Substitutions in an antibody Fv against Lysobacter lysozyme

Target, a lysozyme from Lysobacter (possibly one domain of it): MLLLAAGLIRPWEGVRYTPYVDPVGVLTVCYGSTKNVDPNRKYTKAECQARLDADMREADAAVRRCVAREMPDGVRAALISLTFNVGPKPVCVGSPGKFARAGDWPNTCKSLELYKYAGGRVYRGLVLRRADERRVCEQGLR

Starting Fv: VH: QVQLVQSGAEVKKPGASVKVSCKASGYGVLKKVIHWVRQAPGQGLEYMGWINQEYGLINYAQKFQGRVTMTRDTSISTVYMEVRRLRSDDTAVYYCATLAPFSNVWGQGTLVTVSS VL: DIVMTQSPSSLSASVGDRVTITCRASQNVSNELHWYQHEPGKAPKLLIYAASSLQGGVTSRFSGSGSGTDFTLTISTLQPEDFATYYCLQAQTLIYTFGGGTKVDIK

In silico complex, binder last:
């Protein structure tokens, strides 16, 4: 399940070994890692993998905390990937979390498409990323 | 929906210091990097550096290393930029800004006048 | 720090003219090049981001092109409200760099 989430996250995030400021103004490195980023150094492949693993575990913890029930592996992987990308609010207080707490997996997966905005604007990369996550989410419903 | 509000205009003598504040409001502002930019009369925009509010991480443009200090107070969502040992060529309007395409917000500017 | 060389430093033009402004970076900045309009007494306004993307609320008379080291801002049909100073900004590196600016005056 974390491997399935990593398969979703890695292609969409890409990797940057040198810190940068992202399109919404956040200091970032590696696979979209924002925690304790040192702007004065370059990061290694091993460090970036460790940050990805830690960030995925944090996202999974938020998913488990806010949706405290069993769910199909694909649904959980998609929620981890969404939480990794946009933070815990969709699963903790938004529609994906509401549907998942109710066990409504089809609507959980469909609601991922609500999160296609950056800075108040629809972003094609987010539309495509949400569609990829939905595909994995719905595969878990077999 | 980010807003940046700066402290008011200041007049200083050469050799003094000035500390300009930039108060941020809006959702998620503590995670955002705040950049500082100035413009002297008749000159172009000049990039000074940035501060990450959440962790206090800072990076200065080379020209300003050693004379500029950036700090923050996360309890009031405010960053500060201090220029020491002021010279007449430090007379400028100083801006704080997010400088991000999807969150591009500027403070109103703070005129600092250095005169003898 | 990356050096941004902007040209021309000033120009005079008439309403209706096509105006072209260039920026050259001292090293590759990919598409991390943004264009700002600056009127005296106001904060700078973002026009074009990522070399060629038009910011929301900005008139389509403005367009941007280029990648890597050479970038161009074009105003297709100059209007009275377009008389301002224009700056490129590279944001590829952690320390950003503005070009020297191009003042566009009415002829």
């Amino acid at each position: 399940m974390l491997l399935l989430a990593a398969g979703l996250i890695r292609p969409w995030e890409g990797v940057r070994y040198t810190p940068y400021v992202d399109p919404v103004g956040v200091l970032t490195v590696c696979y979209g890692s924002t925690k304790n980023v040192d702007p004065n150094r370059k990061y290694t492949k091993a460090e970036c993998q460790a940050r990805l693993d830690a960030d995925m575990r944090e996202a999974d913890a938020a998913v488990r905390r806010c949706v405290a029930r069993e769910m199909p592996d694909g649904v959980r992987a998609a929620l981890i990937s969404l939480t990794f990308n946009v933070g815990p609010k969709p699963v903790c207080v938004g529609s994906p979390g509401k549907f998942a707490r109710a066990g409504d997996w089809p609507n959980t997966c469909k609601s991922l498409e609500l999160y296609k905005y950056a800075g108040g604007r629809v972003y094609r990369g987010l539309v495509l990323r949400r569609a990829d996550e939905r595909r994995v989410c719905e595969q878990g419903l077999r | 929906q980010v807003q940046l509000v700066q402290s008011g205009a200041e007049v200083k003598k050469p050799g003094a210091s000035v500390k300009v504040s930039c108060k941020a409001s809006g959702y998620g502002v503590l995670k955002k990097v705040i950049h500082w930019v100035r413009q002297a009369p008749g000159q172009g925009l000049e990039y000074m550096g940035w501060i990450n509010q959440e962790y206090g991480l800072i990076n200065y443009a080379q020209k300003f290393q050693g004379r500029v200090t950036m700090t923050r107070d996360t309890s009031i969502s405010t960053v500060y930029m201090e220029v020491r040992r002021l010279r007449s060529d430090d007379t400028a309007v100083y801006y704080c800004a997010t400088l991000a395409p999807f969150s591009n917000v500027w403070g109103q500017g703070t005129l600092v006048t250095v005169s003898s | 720090d990356i050096v941004m060389t902007q040209s021309p430093s000033s120009l005079s033009a008439s309403v209706g003219d096509r105006v072209t402004i260039t920026c050259r970076a001292s090293q590759n900045v990919s598409n991390e090049l943004h264009w700002y309009q600056h009127e005296p007494g106001k904060a700078p306004k973002l026009l074009i981001y990522a070399a060629s993307s038009l910011q929301g609320g900005v008139t389509s008379r403005f367009s941007g092109s280029g990648s890597g080291t050479d970038f161009t801002l074009t105003i297709s049909t100059l209007q009275p409200e377009d008389f301002a100073t224009y700056y490129c900004l590279q944001a590829q590196t952690l320390i950003y760099t503005f070009g020297g600016g191009t003042k566009v005056d009415i002829k």

The site centres on the strands and loops from target Pro19 to Leu27, with Asn36 to Asn40, Arg16 and the loop from Ala118 to Tyr123 around them. Numbering is sequential along each chain. All structures and binding effects here come from computation rather than experiment. Each mutant is compared with the parent sequence, the best design up to that point.

The first mutant changes heavy tyrosine 55 to aspartate and light leucine 54 to phenylalanine. The tyrosine rests on target Asn36, and the leucine grazes target Arg121. The mutant scores below the parent sequence. Asp55 only brushes target Val37, and Phe54 stays marginal, so losing the ring against Asn36 may be the cost.

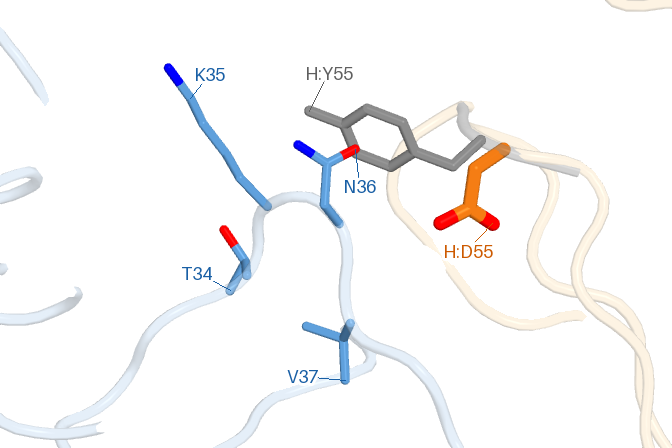
Heavy tyrosine 55 to aspartate near target Asn36 and Val37, with the old side chain gray, the new one orange and the target blue. The close-ups each come from a single predicted structure, whose polar contacts are dashed; some don't hold up in repeat predictions, and the text doesn't count them.

Heavy alanine 100 to glycine, heavy phenylalanine 102 to tyrosine and light glutamine 92 to tyrosine come together. Ala100 touches target Val24, and Gln92 skims target Arg16. Phe102 lies against target Pro23, Val24 and Tyr123, with a backbone hydrogen bond to Pro23. Predicted affinity decreases sharply. No reliable complex emerges, though a more flexible loop or a buried hydroxyl could be responsible.

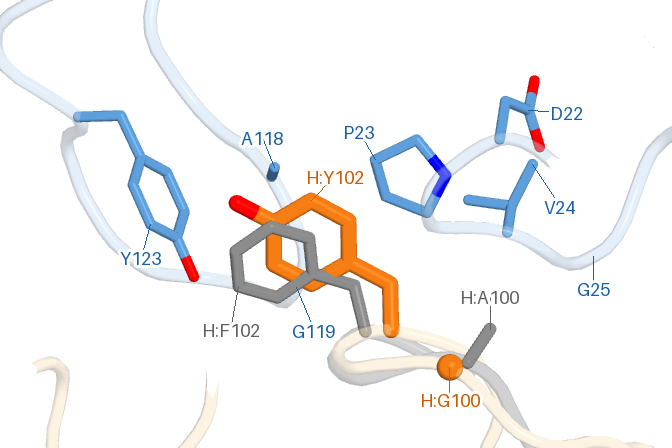
Heavy phenylalanine 102 to tyrosine and alanine 100 to glycine, with target Pro23, Val24 and Tyr123.

The next mutant pairs heavy lysine 32 to leucine with light leucine 94 to valine. Lys32 hydrogen-bonds to the backbone of target Val24, while Leu94 covers target Pro19, Tyr20 and Pro39. It is far inferior by the score, and its placement is uncertain. Leucine cannot supply the lysine's bond, and valine has a shorter reach, so either change could hurt.

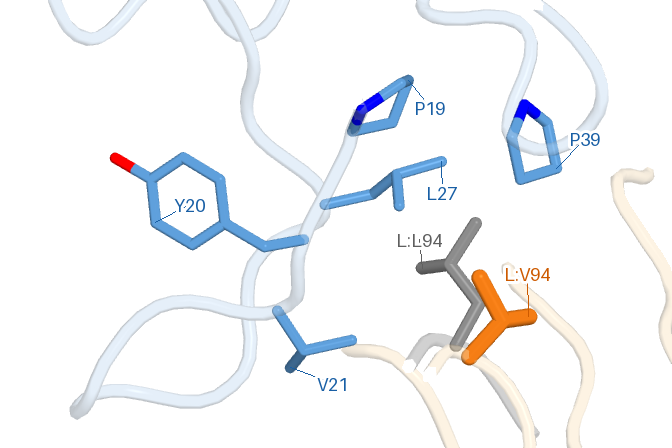
Light leucine 94 to valine, with target Pro19, Tyr20 and Pro39.

Light leucine 94 to tyrosine alters the same contact, alongside light tyrosine 96 to arginine at the edge of target Val21. This scores far below the parent sequence, with no dependable binding geometry. A bulky ring or a new charge may fit poorly on this largely nonpolar patch.

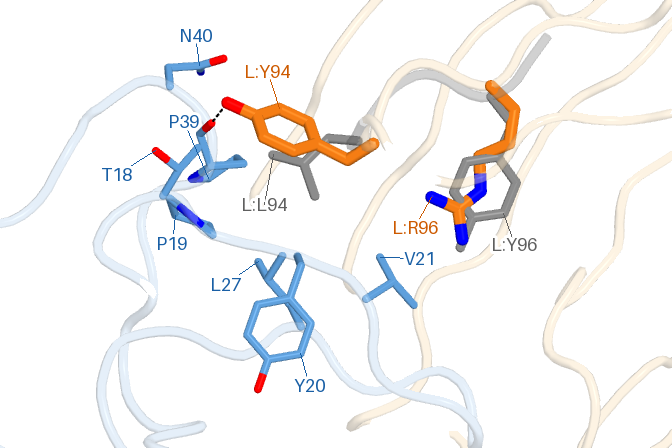
Light leucine 94 to tyrosine and tyrosine 96 to arginine, with target Pro19, Tyr20 and Val21.

In the heavy chain, leucine 57 to valine, phenylalanine 102 to tyrosine and serine 103 to aspartate are combined. Leu57 touches target Pro39, and both Phe102 and Ser103 meet target Val24. Predicted affinity decreases greatly, and the model cannot place the Fv with confidence. A carboxylate beside Val24 may be costly. Tyr102 has now appeared in two poor mutants, but never alone.

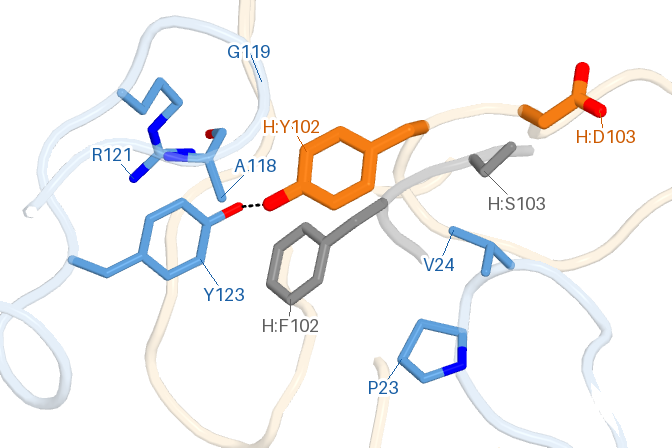
Heavy phenylalanine 102 to tyrosine and serine 103 to aspartate, with target Pro23, Val24 and Tyr123.

Heavy leucine 57 to glutamine is a single substitution against target Pro39. It scores above the parent sequence and is carried forward. Gln57 keeps that contact, reaches target Leu27 and hydrogen-bonds to the backbone of target Val37, although heavy Val33 loses touch with target Val21. The longer side chain probably helps by offering an amide to exposed backbone.

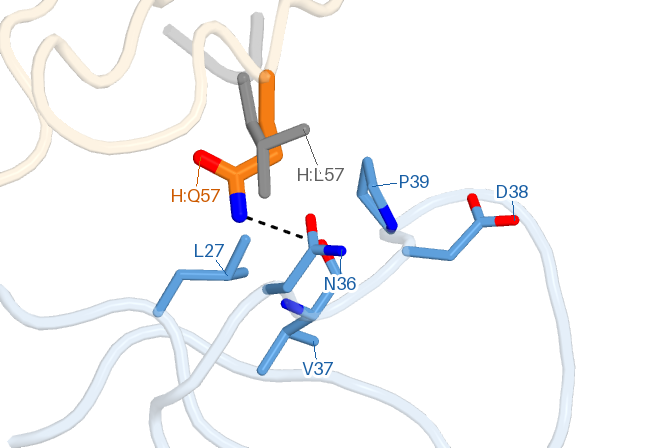
Heavy leucine 57 to glutamine, with target Leu27, Val37 and Pro39.

Heavy tyrosine 55 to arginine and light glutamine 92 to tryptophan accompany a reversion, heavy glutamine 57 to leucine. Tyr55 lies on target Lys35 and Asn36, Gln57 holds the bond to target Val37, and Gln92 has no stable partner. Predicted affinity increases, and all three are kept. Arg55 rests on Asn36 and takes over the Val37 bond, while Leu57 stays on target Pro39. Trp92 lies against target Arg16 and bonds to it through its own backbone. Heavy Val33 regains target Val21, and heavy Ser103 loosens from target Val24. The gain plausibly comes from pairing an aromatic ring with an arginine while Val37 stays bonded.

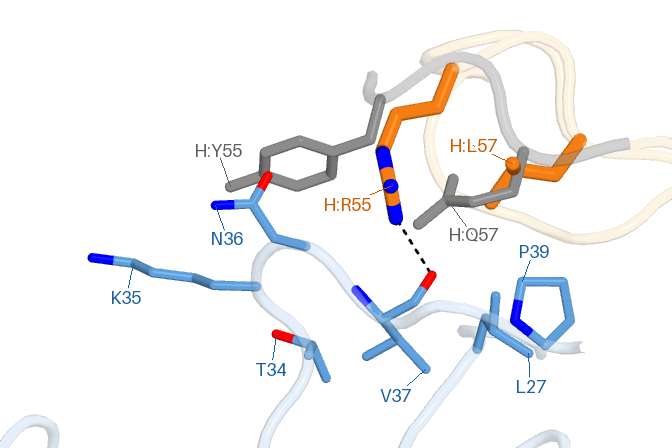
Heavy glutamine 57 to leucine and tyrosine 55 to arginine, with target Asn36, Val37 and Pro39.

Light leucine 54 to proline replaces a residue in glancing contact with target Arg121. The mutant scores about level with the parent sequence and is not kept. Pro54 makes no lasting contact, and there was apparently little to lose.

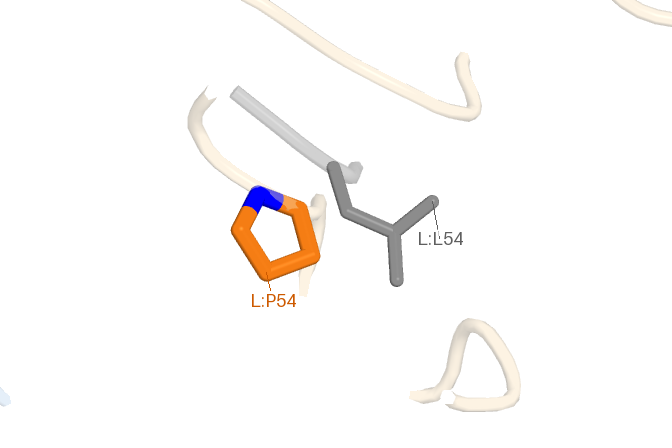
Light leucine 54 to proline, with no target residue near enough to draw.

Heavy lysine 32 to glutamate is paired with light glutamine 55 to methionine. The lysine bonds to the backbone of target Val24, and the glutamine grazes target Arg121. The result is far inferior by the score and has no trustworthy pose. Glutamate, like leucine earlier, cannot donate a side-chain hydrogen bond to a carbonyl, which suggests that Lys32 matters, although neither mutant isolates it.

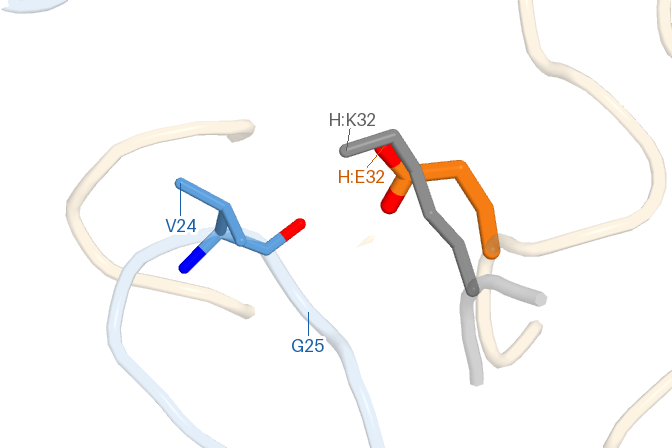
Heavy lysine 32 to glutamate, laid onto the earlier design's pose beside target Val24 and Gly25.

Heavy phenylalanine 102 to leucine replaces the ring against target Pro23, Val24 and Tyr123. Predicted affinity is essentially unchanged, and phenylalanine stays. Leu102 preserves those contacts and the backbone bond and adds target Ala118, so nonpolar bulk of a suitable shape seems to suffice.

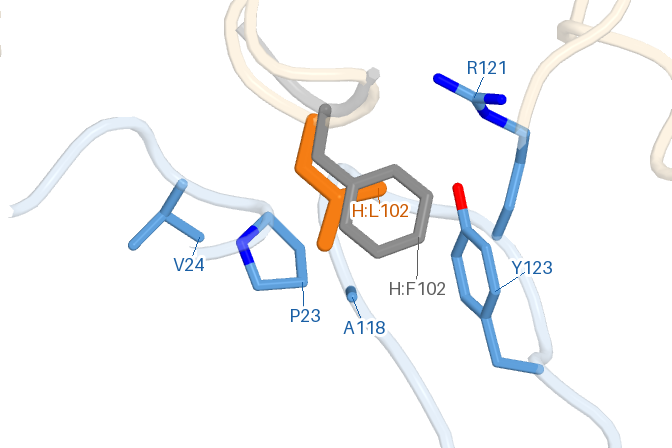
Heavy phenylalanine 102 to leucine, with target Pro23, Val24, Ala118 and Tyr123.

Heavy arginine 55 to tyrosine and light tryptophan 92 to leucine follow. The arginine engages target Asn36 and Val37, and the tryptophan covers target Arg16. The mutant scores far below the parent sequence. Tyr55 scarcely reaches Asn36 and lacks the Val37 bond, while Leu92 retains only its backbone bond to Arg16. These losses seem to outweigh new contacts from heavy Ser103 to target Val24 and from light Leu54 to target Arg121.

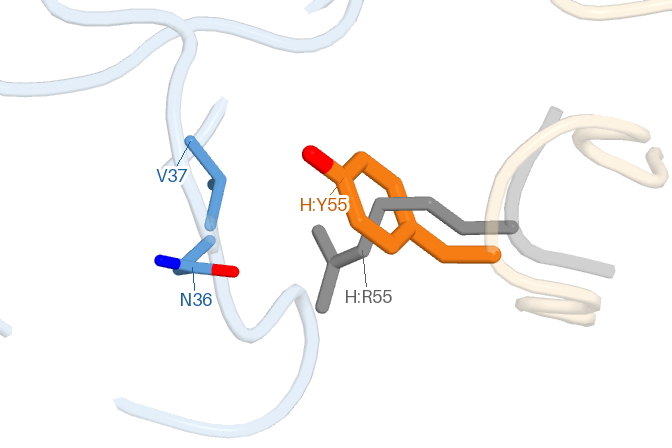
Heavy arginine 55 to tyrosine, with target Asn36 and Val37.

Heavy asparagine 59 to glutamine comes with light leucine 54 to proline. Asn59 hydrogen-bonds to target Asn40, and Leu54 brushes target Arg121. The pair is superior by the score and enters the parent sequence. Gln59 keeps the Asn40 bond and adds one to the backbone of target Pro39, while Pro54 has no steady partner. Since the proline alone was neutral, glutamine's extra reach is the likely cause.

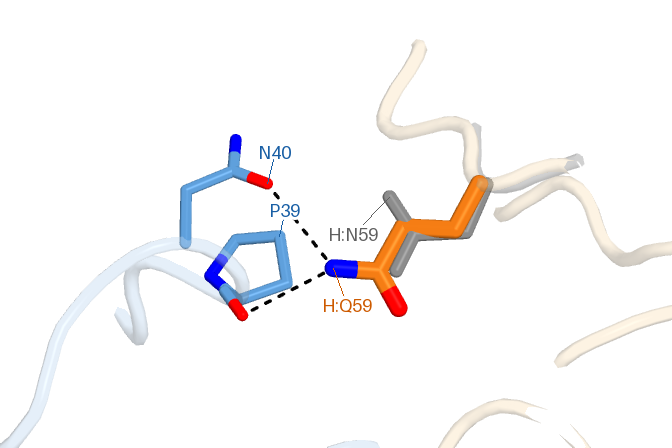
Heavy asparagine 59 to glutamine, with target Pro39 and Asn40.

Heavy tryptophan 50 to leucine changes a side chain spanning target Leu27 and Pro39. Predicted affinity decreases. Leu50 holds neither, and heavy Arg55 trades its bond to target Val37 for one to Asn36. Heavy Val33 and Gln59 pick up contacts with Leu27 and Pro39, respectively, but apparently cannot replace the broad indole.

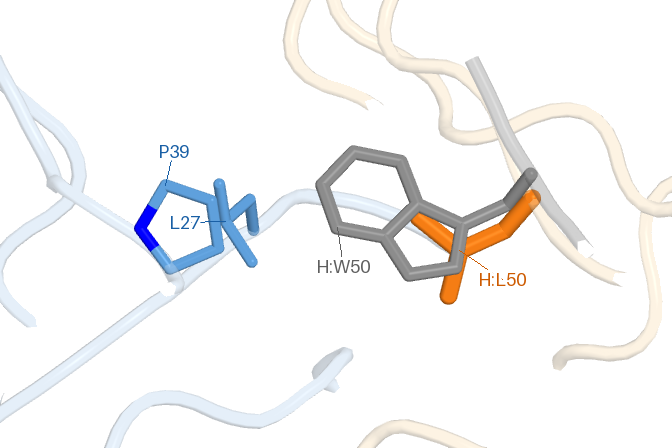
Heavy tryptophan 50 to leucine, with target Leu27 and Pro39.

Another mutant combines heavy asparagine 52 to leucine, heavy serine 103 to proline and, in the framework, light tyrosine 49 to phenylalanine. Asn52 has no stable contact, Ser103 skims target Pro23 and Val24, and Tyr49 grazes target Tyr123. It scores above the parent sequence and replaces it. Leu52 meets target Leu27, Phe49 settles on Tyr123, and Pro103 makes no steady contact. Light Pro54 now touches target Arg121 and bonds to Tyr123 through its backbone, and heavy Phe102 reaches target Gly119. Heavy Trp50 gives up Leu27, and heavy Ala100 leaves Pro23 and Val24. Better nonpolar fit at Leu27 and Tyr123 may explain the gain, but no single substitution can be credited.

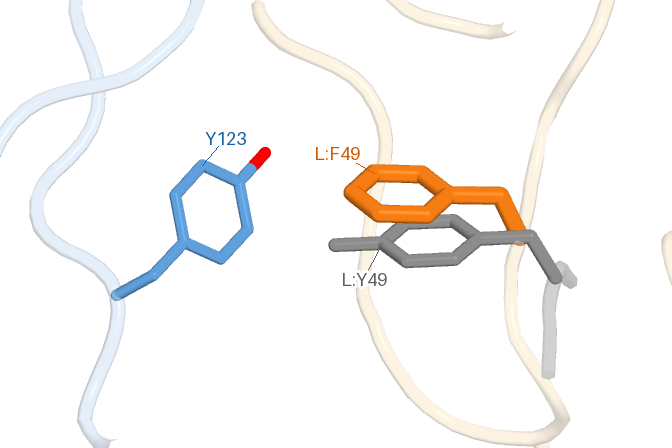
Light tyrosine 49 to phenylalanine, with target Tyr123.

Heavy phenylalanine 102 to histidine, light serine 53 to phenylalanine and light proline 54 to tyrosine all alter residues that contact target Tyr123. The mutant is far inferior by the score. His102 keeps its hold on target Pro23 and hydrogen-bonds to Tyr123, but no longer lies against target Ala118, Gly119 or Tyr123. Phe53 finds no stable partner, and Tyr54 has only a backbone bond to target Arg121. Lost packing along this loop is the likely cost.

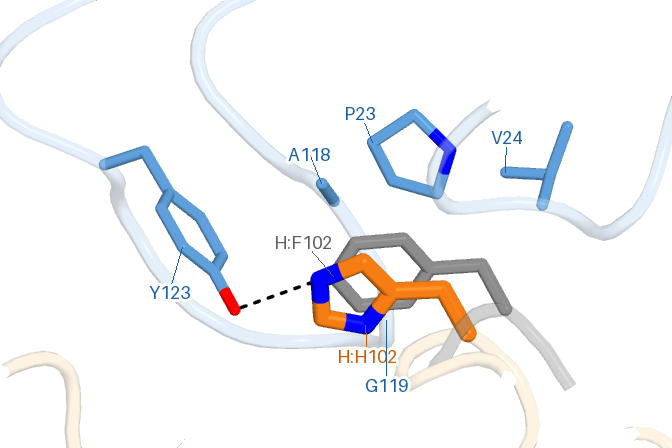
Heavy phenylalanine 102 to histidine, with target Pro23, Ala118, Gly119 and Tyr123.

Heavy tryptophan 50 to valine, heavy phenylalanine 102 to isoleucine and light tryptophan 92 to aspartate replace rings that touch target Pro39, Pro23 and Arg16, respectively. Predicted affinity decreases steeply, and no convincing complex forms. Aspartate could in principle pair with Arg16, but too much contact surface is probably removed at once.

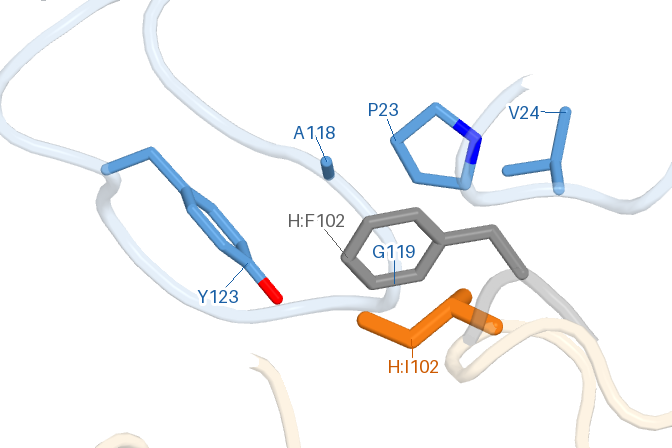
Heavy phenylalanine 102 to isoleucine, with target Pro23, Ala118 and Tyr123.

Heavy arginine 55 to alanine and heavy leucine 57 to tyrosine join light tyrosine 96 to glycine. Arg55 engages target Asn36 and Val37, Leu57 touches target Pro39, and Tyr96 brushes target Val21. This scores far below the parent sequence. Tyr57 lies on target Asp38 and Pro39, but Ala55 and Gly96 hold nothing steadily. The Fv shifts, and heavy Phe102 loses target Pro23 and Ala118, including its backbone bond. The two truncations may remove support that orients the binder.

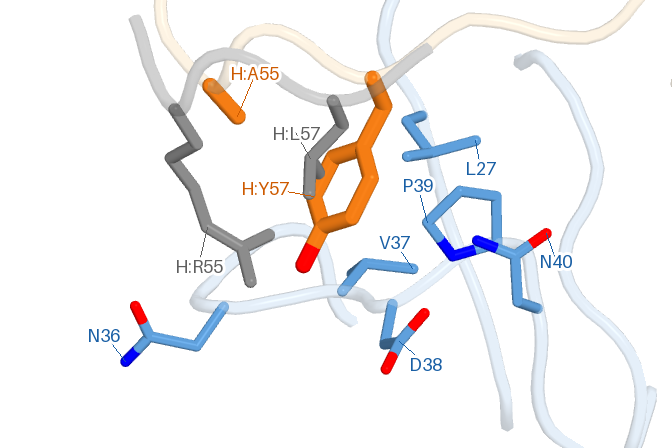
Heavy leucine 57 to tyrosine and arginine 55 to alanine, with target Asn36, Val37, Asp38 and Pro39.

The best design overall carries heavy Leu52, Arg55, Gln59 and Pro103 with light Phe49, Pro54 and Trp92. It scores far above the starting Fv, and its interface is predicted with confidence.

Final Fv: VH: QVQLVQSGAEVKKPGASVKVSCKASGYGVLKKVIHWVRQAPGQGLEYMGWILQERGLIQYAQKFQGRVTMTRDTSISTVYMEVRRLRSDDTAVYYCATLAPFPNVWGQGTLVTVSS VL: DIVMTQSPSSLSASVGDRVTITCRASQNVSNELHWYQHEPGKAPKLLIFAASSPQGGVTSRFSGSGSGTDFTLTISTLQPEDFATYYCLQAWTLIYTFGGGTKVDIK

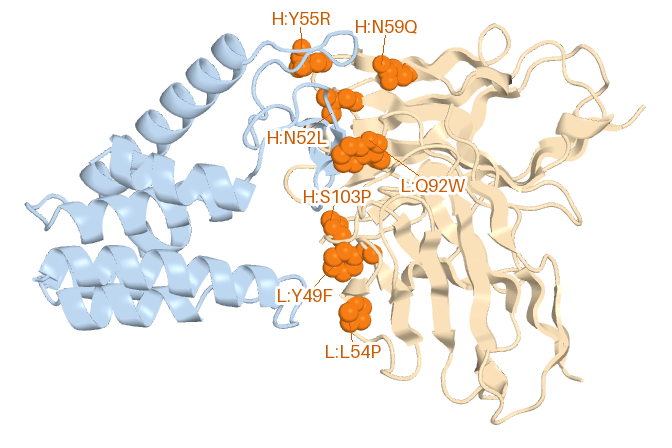
The final complex, with the target pale blue, the binder pale orange and side chains that differ from the start as orange spheres.

The predictions favor a binder that hydrogen-bonds to the target backbone at Pro23, Val24 and Gly25, using the side chain of heavy Lys32 and the backbones of heavy Val33 and Phe102. Around this they favor nonpolar cover: heavy Trp50, Leu52 and Leu57 with light Leu94 over target Leu27 and Pro39, and phenylalanine or leucine at heavy 102 between target Pro23 and Tyr123. Long hydrogen-bond donors, such as heavy Arg55 and Gln59, suit the backbone of target Val37 and Pro39. Light Trp92 on target Arg16 and light Phe49 on target Tyr123 add aromatic contacts, though their support, like that for Arg55, comes from combined substitutions. The predictions disfavor shrinking heavy Trp50. Less certainly, because the changes came in groups, they also disfavor replacing heavy Lys32, heavy Arg55, light Trp92, light Leu94 or light Tyr96, and adding polarity or charge at heavy 102 and 103.